Reshaping an antibody Fv against an SgcJ/EcaC family oxidoreductase

The target, an SgcJ/EcaC family oxidoreductase from Myxococcota (possibly one domain of it): MASSASQAGAEDTTTPSTDEKAIRDLVEAWAQAVRDGDMDGVLAHHTMDVVMFDVPLPLQRTGLAAYRAAWEPFLSGGPHRGFTLGELSITAGGAAAFCHALVRVGDENDFAVRLTLGLVKARGRWLIAHEHHSAPLAEG

The starting Fv: VH: EVQLVESGGGVVQPGRSLRLSCAASGFTSNLFSMHWVRQAPGRGLEWVAVIIILWNQIHYVDSVKGRFTISRDNSKNTLYLQMNSLRAEDTAVYFCASSGFSRFNAMLYWGQGTLVTVSS VL: DIQMTQSPSSLSASVGDRVTITCRASQSILLGLNWYQQKPGKAPNLLIFAASRLQSGVPSRFSGSGSGTEFTLTISSLQPEDFAAYYCLQYFDEVRTFGQGTRLEIK

This is the structural model for those sequences.
């Protein structure tokens, strides 16, 4: 695999392993905050203008205030020790990234909510700019 | 083969309280939502309340806000409707209904209902 | 709340007839509409979801159409078991709303 043809190899800060590790740590920290019921930790990794698509209504939520409002009922129901991410896959570019995972919430039969995150890098720090939760619609 | 069984209906005087239960069984995947829907004798269906289970989001029809409370037992698949300050217009058959993740916003599974009569 | 106006309130028809029931929403609900059938003394059954999607096990003579504010349930050739009450339900808003219902009777 050929290295980037940029002017200085020492400034290649976009290597997949470095950014991928940072994003993985961020996403795992977010998941831990969810398990702990730590709203501040859930919010800490998102941009101020985050857009969230979720399975329940409404069609979308924009901004940290709306994002907080989406999570508040869920977190108020007690600890979510079974909240886990499986199959986390990260694709990182220099200033933008996306990832996806399967989410389990309860401790009974495997239920997978699909998670897709869009991330941006600002001032050397990755933040979630788009958070999408989905579940497939089945015919029967 | 999801089964929903309502219980707790009966005859009560106006101003009194009643608690309905809905026991869910026979599902092979998690339920997405559980609803209460009522039908006054000889009348149409009226949606009353929902809980979106994993998200713990709860909504009510305006006519019951502040008087009715929907809840679930976290360790059981049992839905409750606490009905306070009952009025004659609350007289109805109360159905429990639910959806799985195959039909997020549809009421796919229904119980047979329990009758609540509010009369003086 | 979003109001659903269903028409007609009752309808008499013969086996084999084509019938049409309509629902109108007080504001756009996109495709957020289901149709239910209820036979006397029984709980409702889901017929159509997302305005036009046929629920598994529902006969193909049932169809739904519409988007936004105007929706139609059509039964292309009535069968004896189709005489029942029919309801639309909007789920675009977190507070769901039924139409008032249509009683379909045998002529």
């Amino acid at each position: 695999m050929a290295s980037s043809a940029s002017q200085a190899g020492a400034e290649d800060t976009t290597t997949p392993s470095t950014d991928e590790k940072a994003i993985r740590d961020l996403v795992e920290a977010w998941a831990q905050a969810v398990r702990d019921g730590d709203m501040d930790g859930v919010l800490a990794h998102h941009t101020m203008d985050v857009v969230m698509f979720d399975v329940p209504l409404p069609l979308q939520r924009t901004g940290l205030a709306a994002y907080r409002a989406a999570w508040e009922p869920f977190l108020s129901g007690g600890p979510h020790r079974g909240f886990t991410l499986g199959e986390l896959s990260i694709t990182a570019g220099g200033a933008a990234a996306f990832c996806h995972a399967l989410v389990r919430v309860g401790d009974e039969n495997d239920f997978a909510v699909r998670l897709t995150l869009g991330l941006v890098k600002a001032r050397g720090r990755w933040l979630i700019a788009h958070e999408h939760h989905s579940a497939p619609l089945a015919e029967g | 083969e999801v089964q929903l069984v309502e219980s707790g209906g009966g005859v009560v005087q106006p101003g009194r309280s009643l608690r309905l239960s809905c026991a869910a069984s026979g599902f092979t995947s998690n339920l997405f939502s559980m609803h209460w829907v009522r039908q006054a004798p000889g009348r149409g269906l009226e949606w009353v309340a929902v809980i979106i289970i994993l998200w713990n989001q709860i909504h009510y029809v305006d006519s019951v806000k502040g008087r009715f409370t929907i809840s679930r037992d976290n360790s059981k698949n049992t839905l409750y409707l606490q009905m306070n300050s009952l009025r004659a217009e609350d007289t109805a058959v109360y159905f429990c209904a639910s959806s799985g993740f195959s039909r997020f916003n549809a009421m796919l599974y229904w119980g047979q209902g329990t009758l609540v009569t509010v009369s003086s | 709340d979003i109001q659903m106006t269903q028409s007609p309130s009752s309808l008499s028809a013969s086996v084999g007839d084509r019938v049409t029931i309509t629902c109108r929403a007080s504001q756009s609900i996109l495709l957020g509409l289901n149709w239910y059938q209820q036979k006397p003394g029984k709980a409702p059954n889901l017929l159509i979801f997302a305005a036009s999607r046929l629920q598994s096990g529902v006969p193909s003579r049932f169809s739904g159409s519409g988007s936004g504010t105007e929706f139609t349930l059509t039964i292309s050739s009535l069968q004896p078991e189709d005489f029942a009450a029919y309801y639309c339900l909007q789920y675009f808003d977190e507070v769901r709303t039924f139409g008032q219902g249509t009683r379909l009777e045998i002529k």

The site is largely hydrophobic. VH CDR-H1 and CDR-H2 gather around the target's Asp54–Val55–Pro56 loop, with CDR-H2 also reaching target Pro73, Phe74 and Val105. CDR-H3 lies against target Val55, Phe111, Ala135 and Ala138, while VL CDR-L3 meets target Leu57.

Every structure and binding change here is a computational prediction, not an observation. Each candidate is made from, and compared with, the best so far, called the working design. Numbering is sequential along each chain, and binder residues are marked VH or VL.

1. Q: VH Phe101, in CDR-H3, rests against target Phe111 and Ala135. Does VH Phe101→Tyr make the Fv a weaker binder in the model? A: No, a stronger one is predicted, and this becomes the working design. Tyrosine keeps both contacts. Its hydroxyl may suit a partly exposed position, but the contacts alone do not explain the gain.

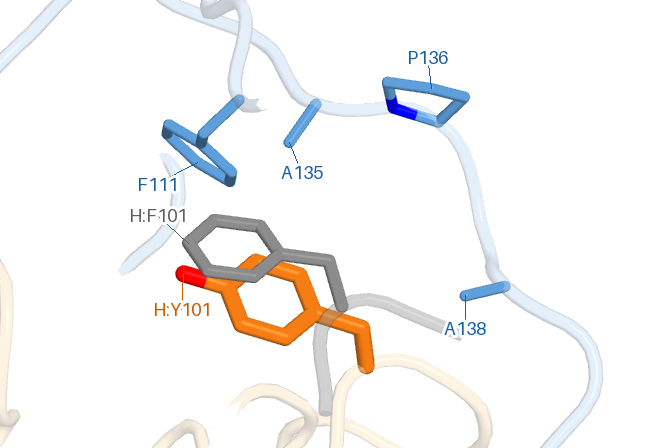
VH Phe101→Tyr beside target Phe111, Ala135, Pro136 and Ala138, with the old side chain gray, the new one orange and target residues blue. Throughout, dashed lines are the polar contacts of just the one model drawn; the description keeps to bonds found in a majority of the models.

2. Q: VL Tyr91, in CDR-L3, grazes target Leu57. Would VL Tyr91→Phe tighten or loosen the predicted grip? A: Loosen it, so tyrosine stays. Phenylalanine grazes Leu57 too, and VH Trp55 even gains a backbone hydrogen bond with target Phe74. Neither accounts for the loss; perhaps the hydroxyl helps support the antibody's own loops.

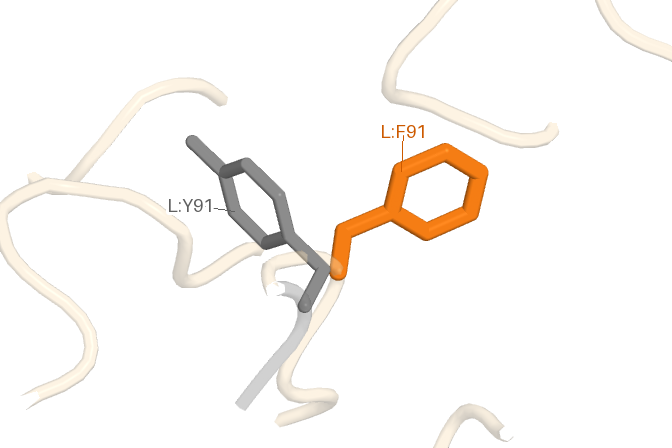
VL Tyr91→Phe, with no target residue near enough to be drawn.

3. Q: VH Leu54, in CDR-H2, leans on target Val105, and VH Tyr101 on target Phe111 and Ala135. May I ask whether VH Leu54→Ile with VH Tyr101→Asn reduces the modelled hold? A: Yes, greatly, and both changes are dropped. The model finds no reliable placement for the Fv. Asparagine gives up a broad ring, and isoleucine branches closer to the backbone than leucine. Either could spoil the fit.

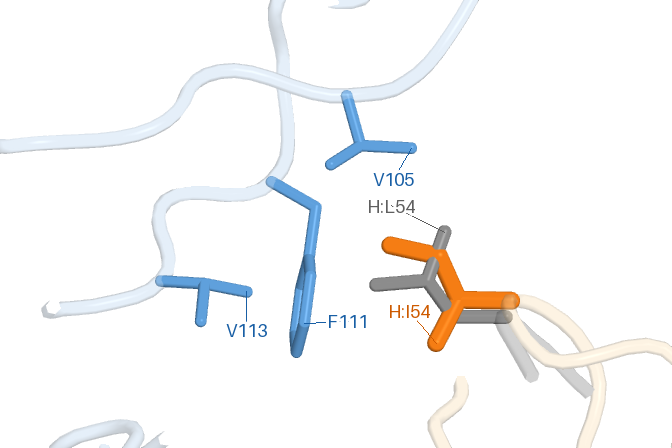
VH Leu54→Ile beside target Val105, Phe111 and Val113.

4. Q: In CDR-L3, VL Phe92 only brushes target Leu57, and VL Val95 makes no lasting target contact. Do VL Phe92→Gly and VL Val95→Thr weaken predicted binding? A: No, they strengthen it, and both join the working design. Neither new residue steadily touches the target. Shedding underused hydrophobic surface or letting the loop relax might help, but the cause is unclear and the credit belongs to the pair.

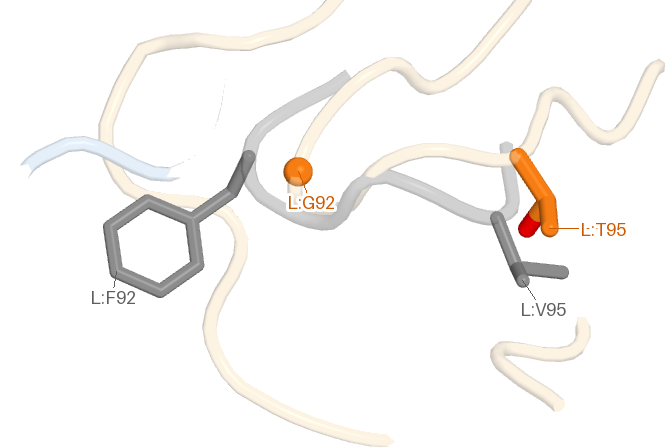
VL Phe92→Gly and VL Val95→Thr, with no target residue within drawing range.

5. Q: VL Glu94, in CDR-L3, lies against target Leu57 and Pro58. Would VL Glu94→Pro tighten or loosen the computed grip? A: Loosen it, so glutamate remains. Proline keeps the Leu57 contact but loses Pro58. Its short ring probably lacks glutamate's reach, and it also restricts the loop's backbone.

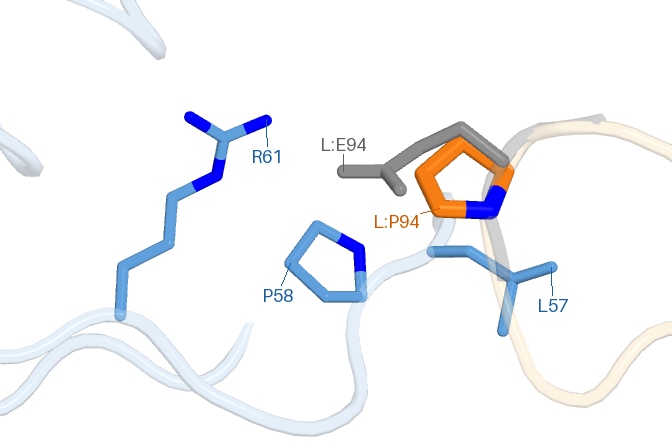
VL Glu94→Pro near target Leu57, Pro58 and Arg61.

6. Q: VH Tyr101 now sits on target Ala135 and shares a backbone hydrogen bond with target Ala138. Its CDR-H3 neighbour VH Phe104 touches target Val55 and Leu137. If you don't mind my asking, do VH Tyr101→Asp and VH Phe104→Asp reduce the predicted hold? A: Yes, sharply, and neither is kept. No dependable pose emerges. Two rings give way to small charged groups, which are likely costly to strip of water against nonpolar side chains.

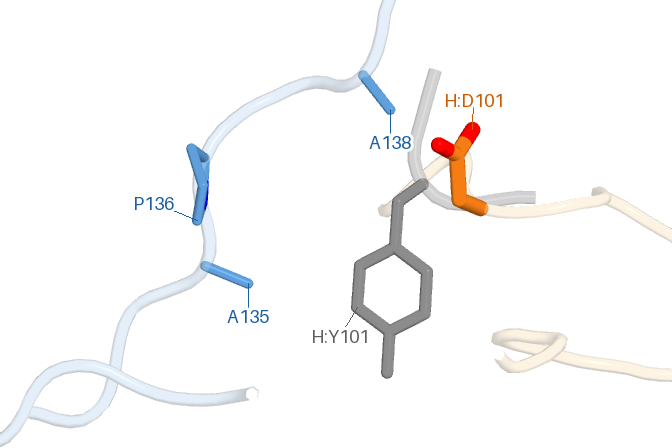
VH Tyr101→Asp, with the variant laid onto the earlier design's pose, near target Ala135, Pro136 and Ala138.

7. Q: VH Trp55, in CDR-H2, lies along target Asp54, Val55 and Pro56 and hydrogen-bonds to Asp54. VL Asp93, in CDR-L3, skims target Leu57. Do VH Trp55→Phe and VL Asp93→Leu make a weaker binder in the model? A: Yes, a far weaker one, and the working design stands. Phenylalanine touches the same residues but loses the hydrogen bond, while leucine still only skims Leu57. The missing indole NH is the likeliest cause, though the VL change may contribute.

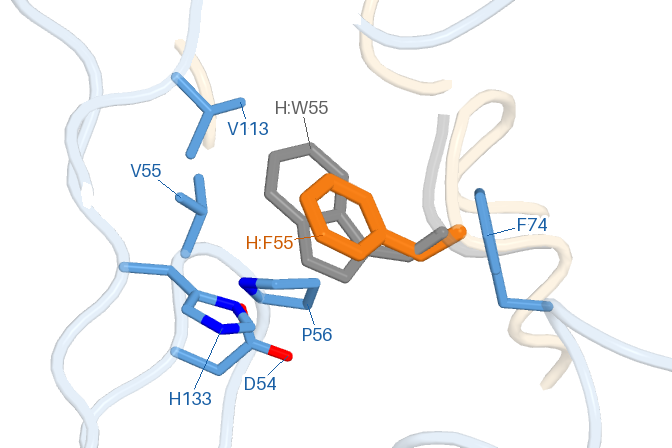
VH Trp55→Phe among target Asp54, Val55, Pro56, Phe74, Val113 and His133.

8. Q: VH Phe32, in CDR-H1, presses on target Val55 and Pro56. Would VH Phe32→Ile tighten or loosen the expected grip? A: Loosen it, so phenylalanine stays. Isoleucine makes no steady contact. VH Ser102 gains a hydrogen bond to the backbone of target Ala138, but VH Tyr101 loses its packing on target Ala135, and VH Phe104 on target Leu137. The ring probably both reaches the target and helps position CDR-H3.

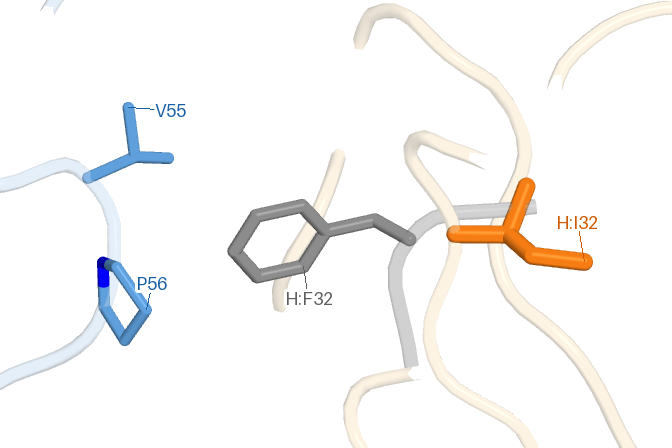
VH Phe32→Ile beside target Val55 and Pro56.

9. Q: VH Tyr101 meets target Ala135 and Ala138, and VL Glu94 meets target Leu57 and Pro58. Might I ask whether VH Tyr101→Leu with VL Glu94→Gly reduces the computed hold? A: Yes, by a wide margin, and both are discarded. The Fv's placement becomes uncertain. Leucine may be a poor substitute for a flat ring, and glycine removes a contacting side chain, but their effects cannot be separated.

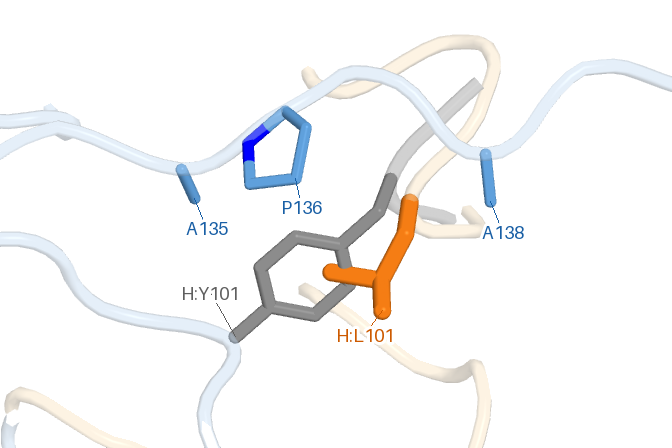
VH Tyr101→Leu near target Ala135, Pro136 and Ala138.

10. Q: VH Ser29, in CDR-H1, has no steady target contact, and VH Asn105, in CDR-H3, grazes target Leu57. Do VH Ser29→Lys and VH Asn105→Asp weaken modelled binding? A: No, they strengthen it, and both enter the working design. Lysine lies against target Glu108, while aspartate makes no lasting contact. VH Arg103 gains a salt bridge with target Glu139, although VH Phe104 loses target Val55 and Leu137. Positive side chains meeting acidic ones plausibly explain the gain, but neither change is tested alone.

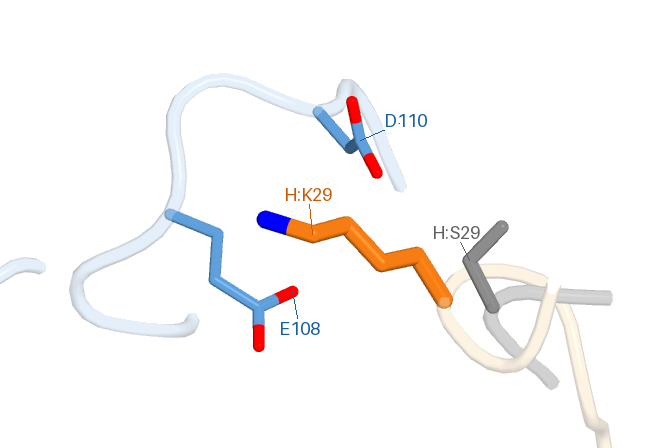
VH Ser29→Lys near target Glu108 and Asp110.

11. Q: In this working design, VH Phe32 still rests on target Val55 and Pro56. Would VH Phe32→Ile tighten or loosen the predicted grip here? A: Loosen it greatly, and it is set aside again. Isoleucine just brushes Val55. VH Tyr101 loses its backbone hydrogen bond with target Ala138, and VH Arg103 its salt bridge with target Glu139. Once more the effects spread to CDR-H3, suggesting that the ring has a supporting role.

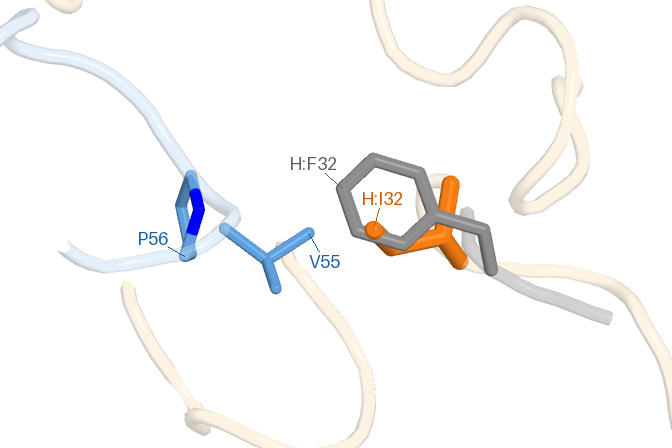
VH Phe32→Ile next to target Val55 and Pro56.

12. Q: VH Arg103, in CDR-H3, lies on target Leu137 and Glu139, engaging Glu139 through a salt bridge and a backbone hydrogen bond. VL Tyr91 now rests on target Leu57. May I ask whether VH Arg103→Asp with VL Tyr91→Asn reduces the expected hold? A: Yes, the hold is reduced, and neither is adopted. Aspartate has no steady contact, and asparagine only grazes Leu57. Reversing the charge opposite Glu139 probably hurts, as may shrinking the VL side chain.

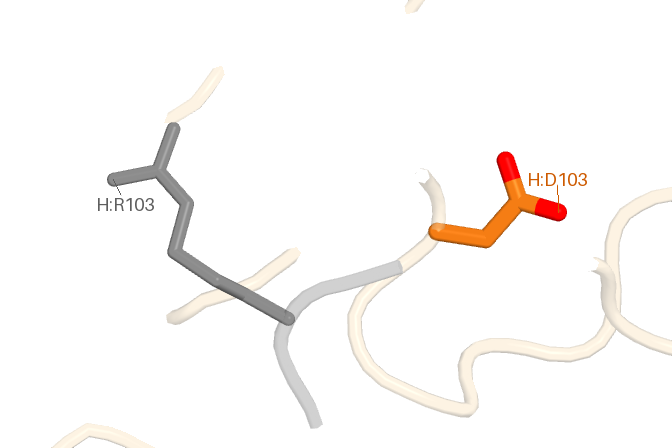
VH Arg103→Asp, with the old binder laid onto the new pose and no target residue close enough to be drawn.

13. Q: VH Tyr101 contacts target Ala135 and Ala138, and VL Tyr91 contacts target Leu57. Do VH Tyr101→Phe and VL Tyr91→Arg make a weaker binder in the model? A: Yes, weaker, so both tyrosines stay. Phenylalanine keeps Ala135 but not the backbone bond to Ala138, arginine only skims Leu57, and VH Arg103 loses its salt bridge. A hydroxyl takes no direct part in a backbone bond, so CDR-H3 may have shifted. Either change could be responsible.

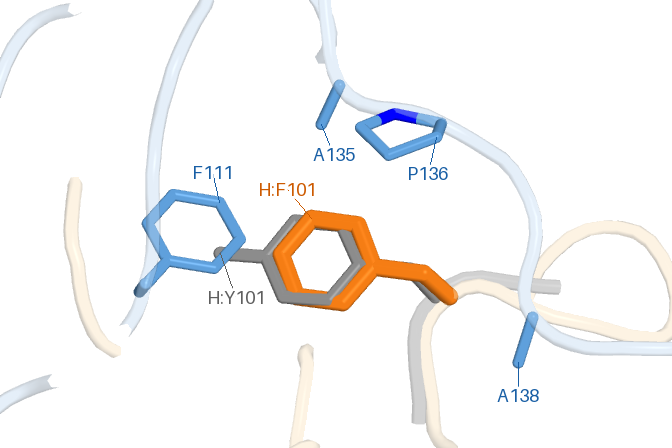
VH Tyr101→Phe beside target Phe111, Ala135, Pro136 and Ala138.

14. Q: VH Asn30, in CDR-H1, brushes target Asp110, and the framework residue VL Phe49 lies against target Glu139. Would VH Asn30→Phe and VL Phe49→Val tighten or loosen the modelled grip? A: Loosen it, and the working design is retained. Neither new residue holds a contact, and the pose shifts. VH Trp55, Arg103 and Phe104 pick up target Val113, Ala135 and Leu137 respectively, but VH Phe32 loses target Pro56, and VH Tyr101 loses target Ala135 and Ala138. The new packing seemingly fails to replace the old, and either change could drive the shift.

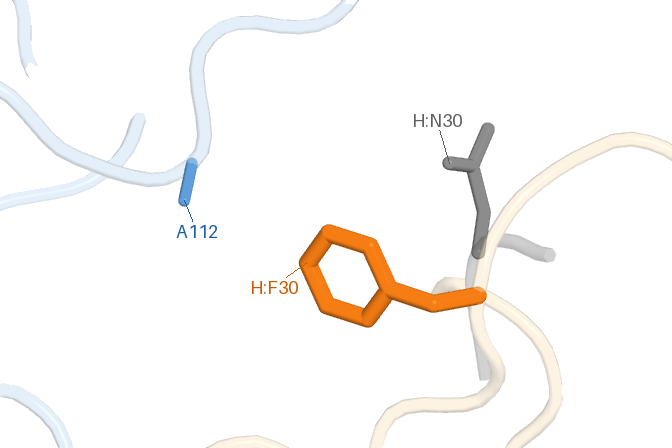
VH Asn30→Phe near target Ala112, with the old binder laid onto the new pose.

The best design overall is candidate 10, carrying VH Ser29→Lys, Phe101→Tyr and Asn105→Asp with VL Phe92→Gly and Val95→Thr. It is predicted to bind far better than the start, with a confidently modelled interface.

Its sequence: VH: EVQLVESGGGVVQPGRSLRLSCAASGFTKNLFSMHWVRQAPGRGLEWVAVIIILWNQIHYVDSVKGRFTISRDNSKNTLYLQMNSLRAEDTAVYFCASSGYSRFDAMLYWGQGTLVTVSS VL: DIQMTQSPSSLSASVGDRVTITCRASQSILLGLNWYQQKPGKAPNLLIFAASRLQSGVPSRFSGSGSGTEFTLTISSLQPEDFAAYYCLQYGDETRTFGQGTRLEIK

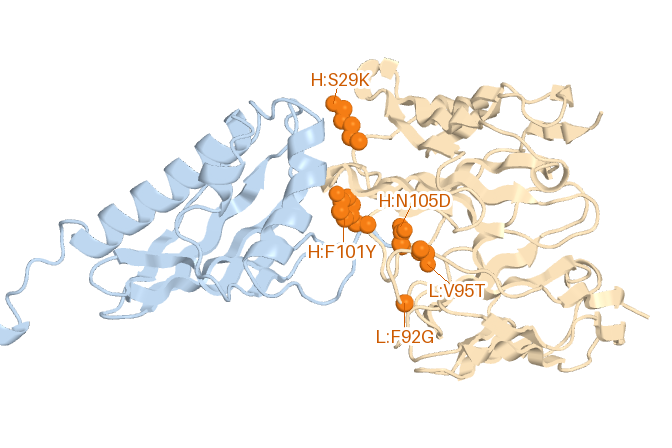
The whole final complex, with the target pale blue, the binder pale orange and side chains that differ from the start as orange spheres.

What does this target want from a binder? The predictions favor aromatic side chains around its Asp54–Leu57 loop: VH Phe32 on Val55 and Pro56, VH Trp55 packing there and hydrogen-bonding to Asp54, and VL Tyr91 on Leu57. VH Ile52, Leu54, Asn56 and Gln57 complete this patch, covering target Pro56, Pro73 and Val105, though none is tested alone.

Along the target's Ala135–Glu139 stretch, they favor tyrosine at VH 101, with VH Ser102, VH Arg103 and VL Phe49 around Glu139. Long positive side chains appear to suit the acidic edges, as with VH Arg103 at Glu139 and VH Lys29 at Glu108, though that evidence comes from paired changes. Small residues are accommodated at VL 92 and 95, away from the target.

The predictions argue against isoleucine at VH 32, phenylalanine at VL 91 and proline at VL 94. With less certainty about the individual cause, they also disfavor removing the ring at VH 101, giving up the hydrogen bond of VH Trp55, and placing acidic side chains against the hydrophobic patch or opposite target Glu139.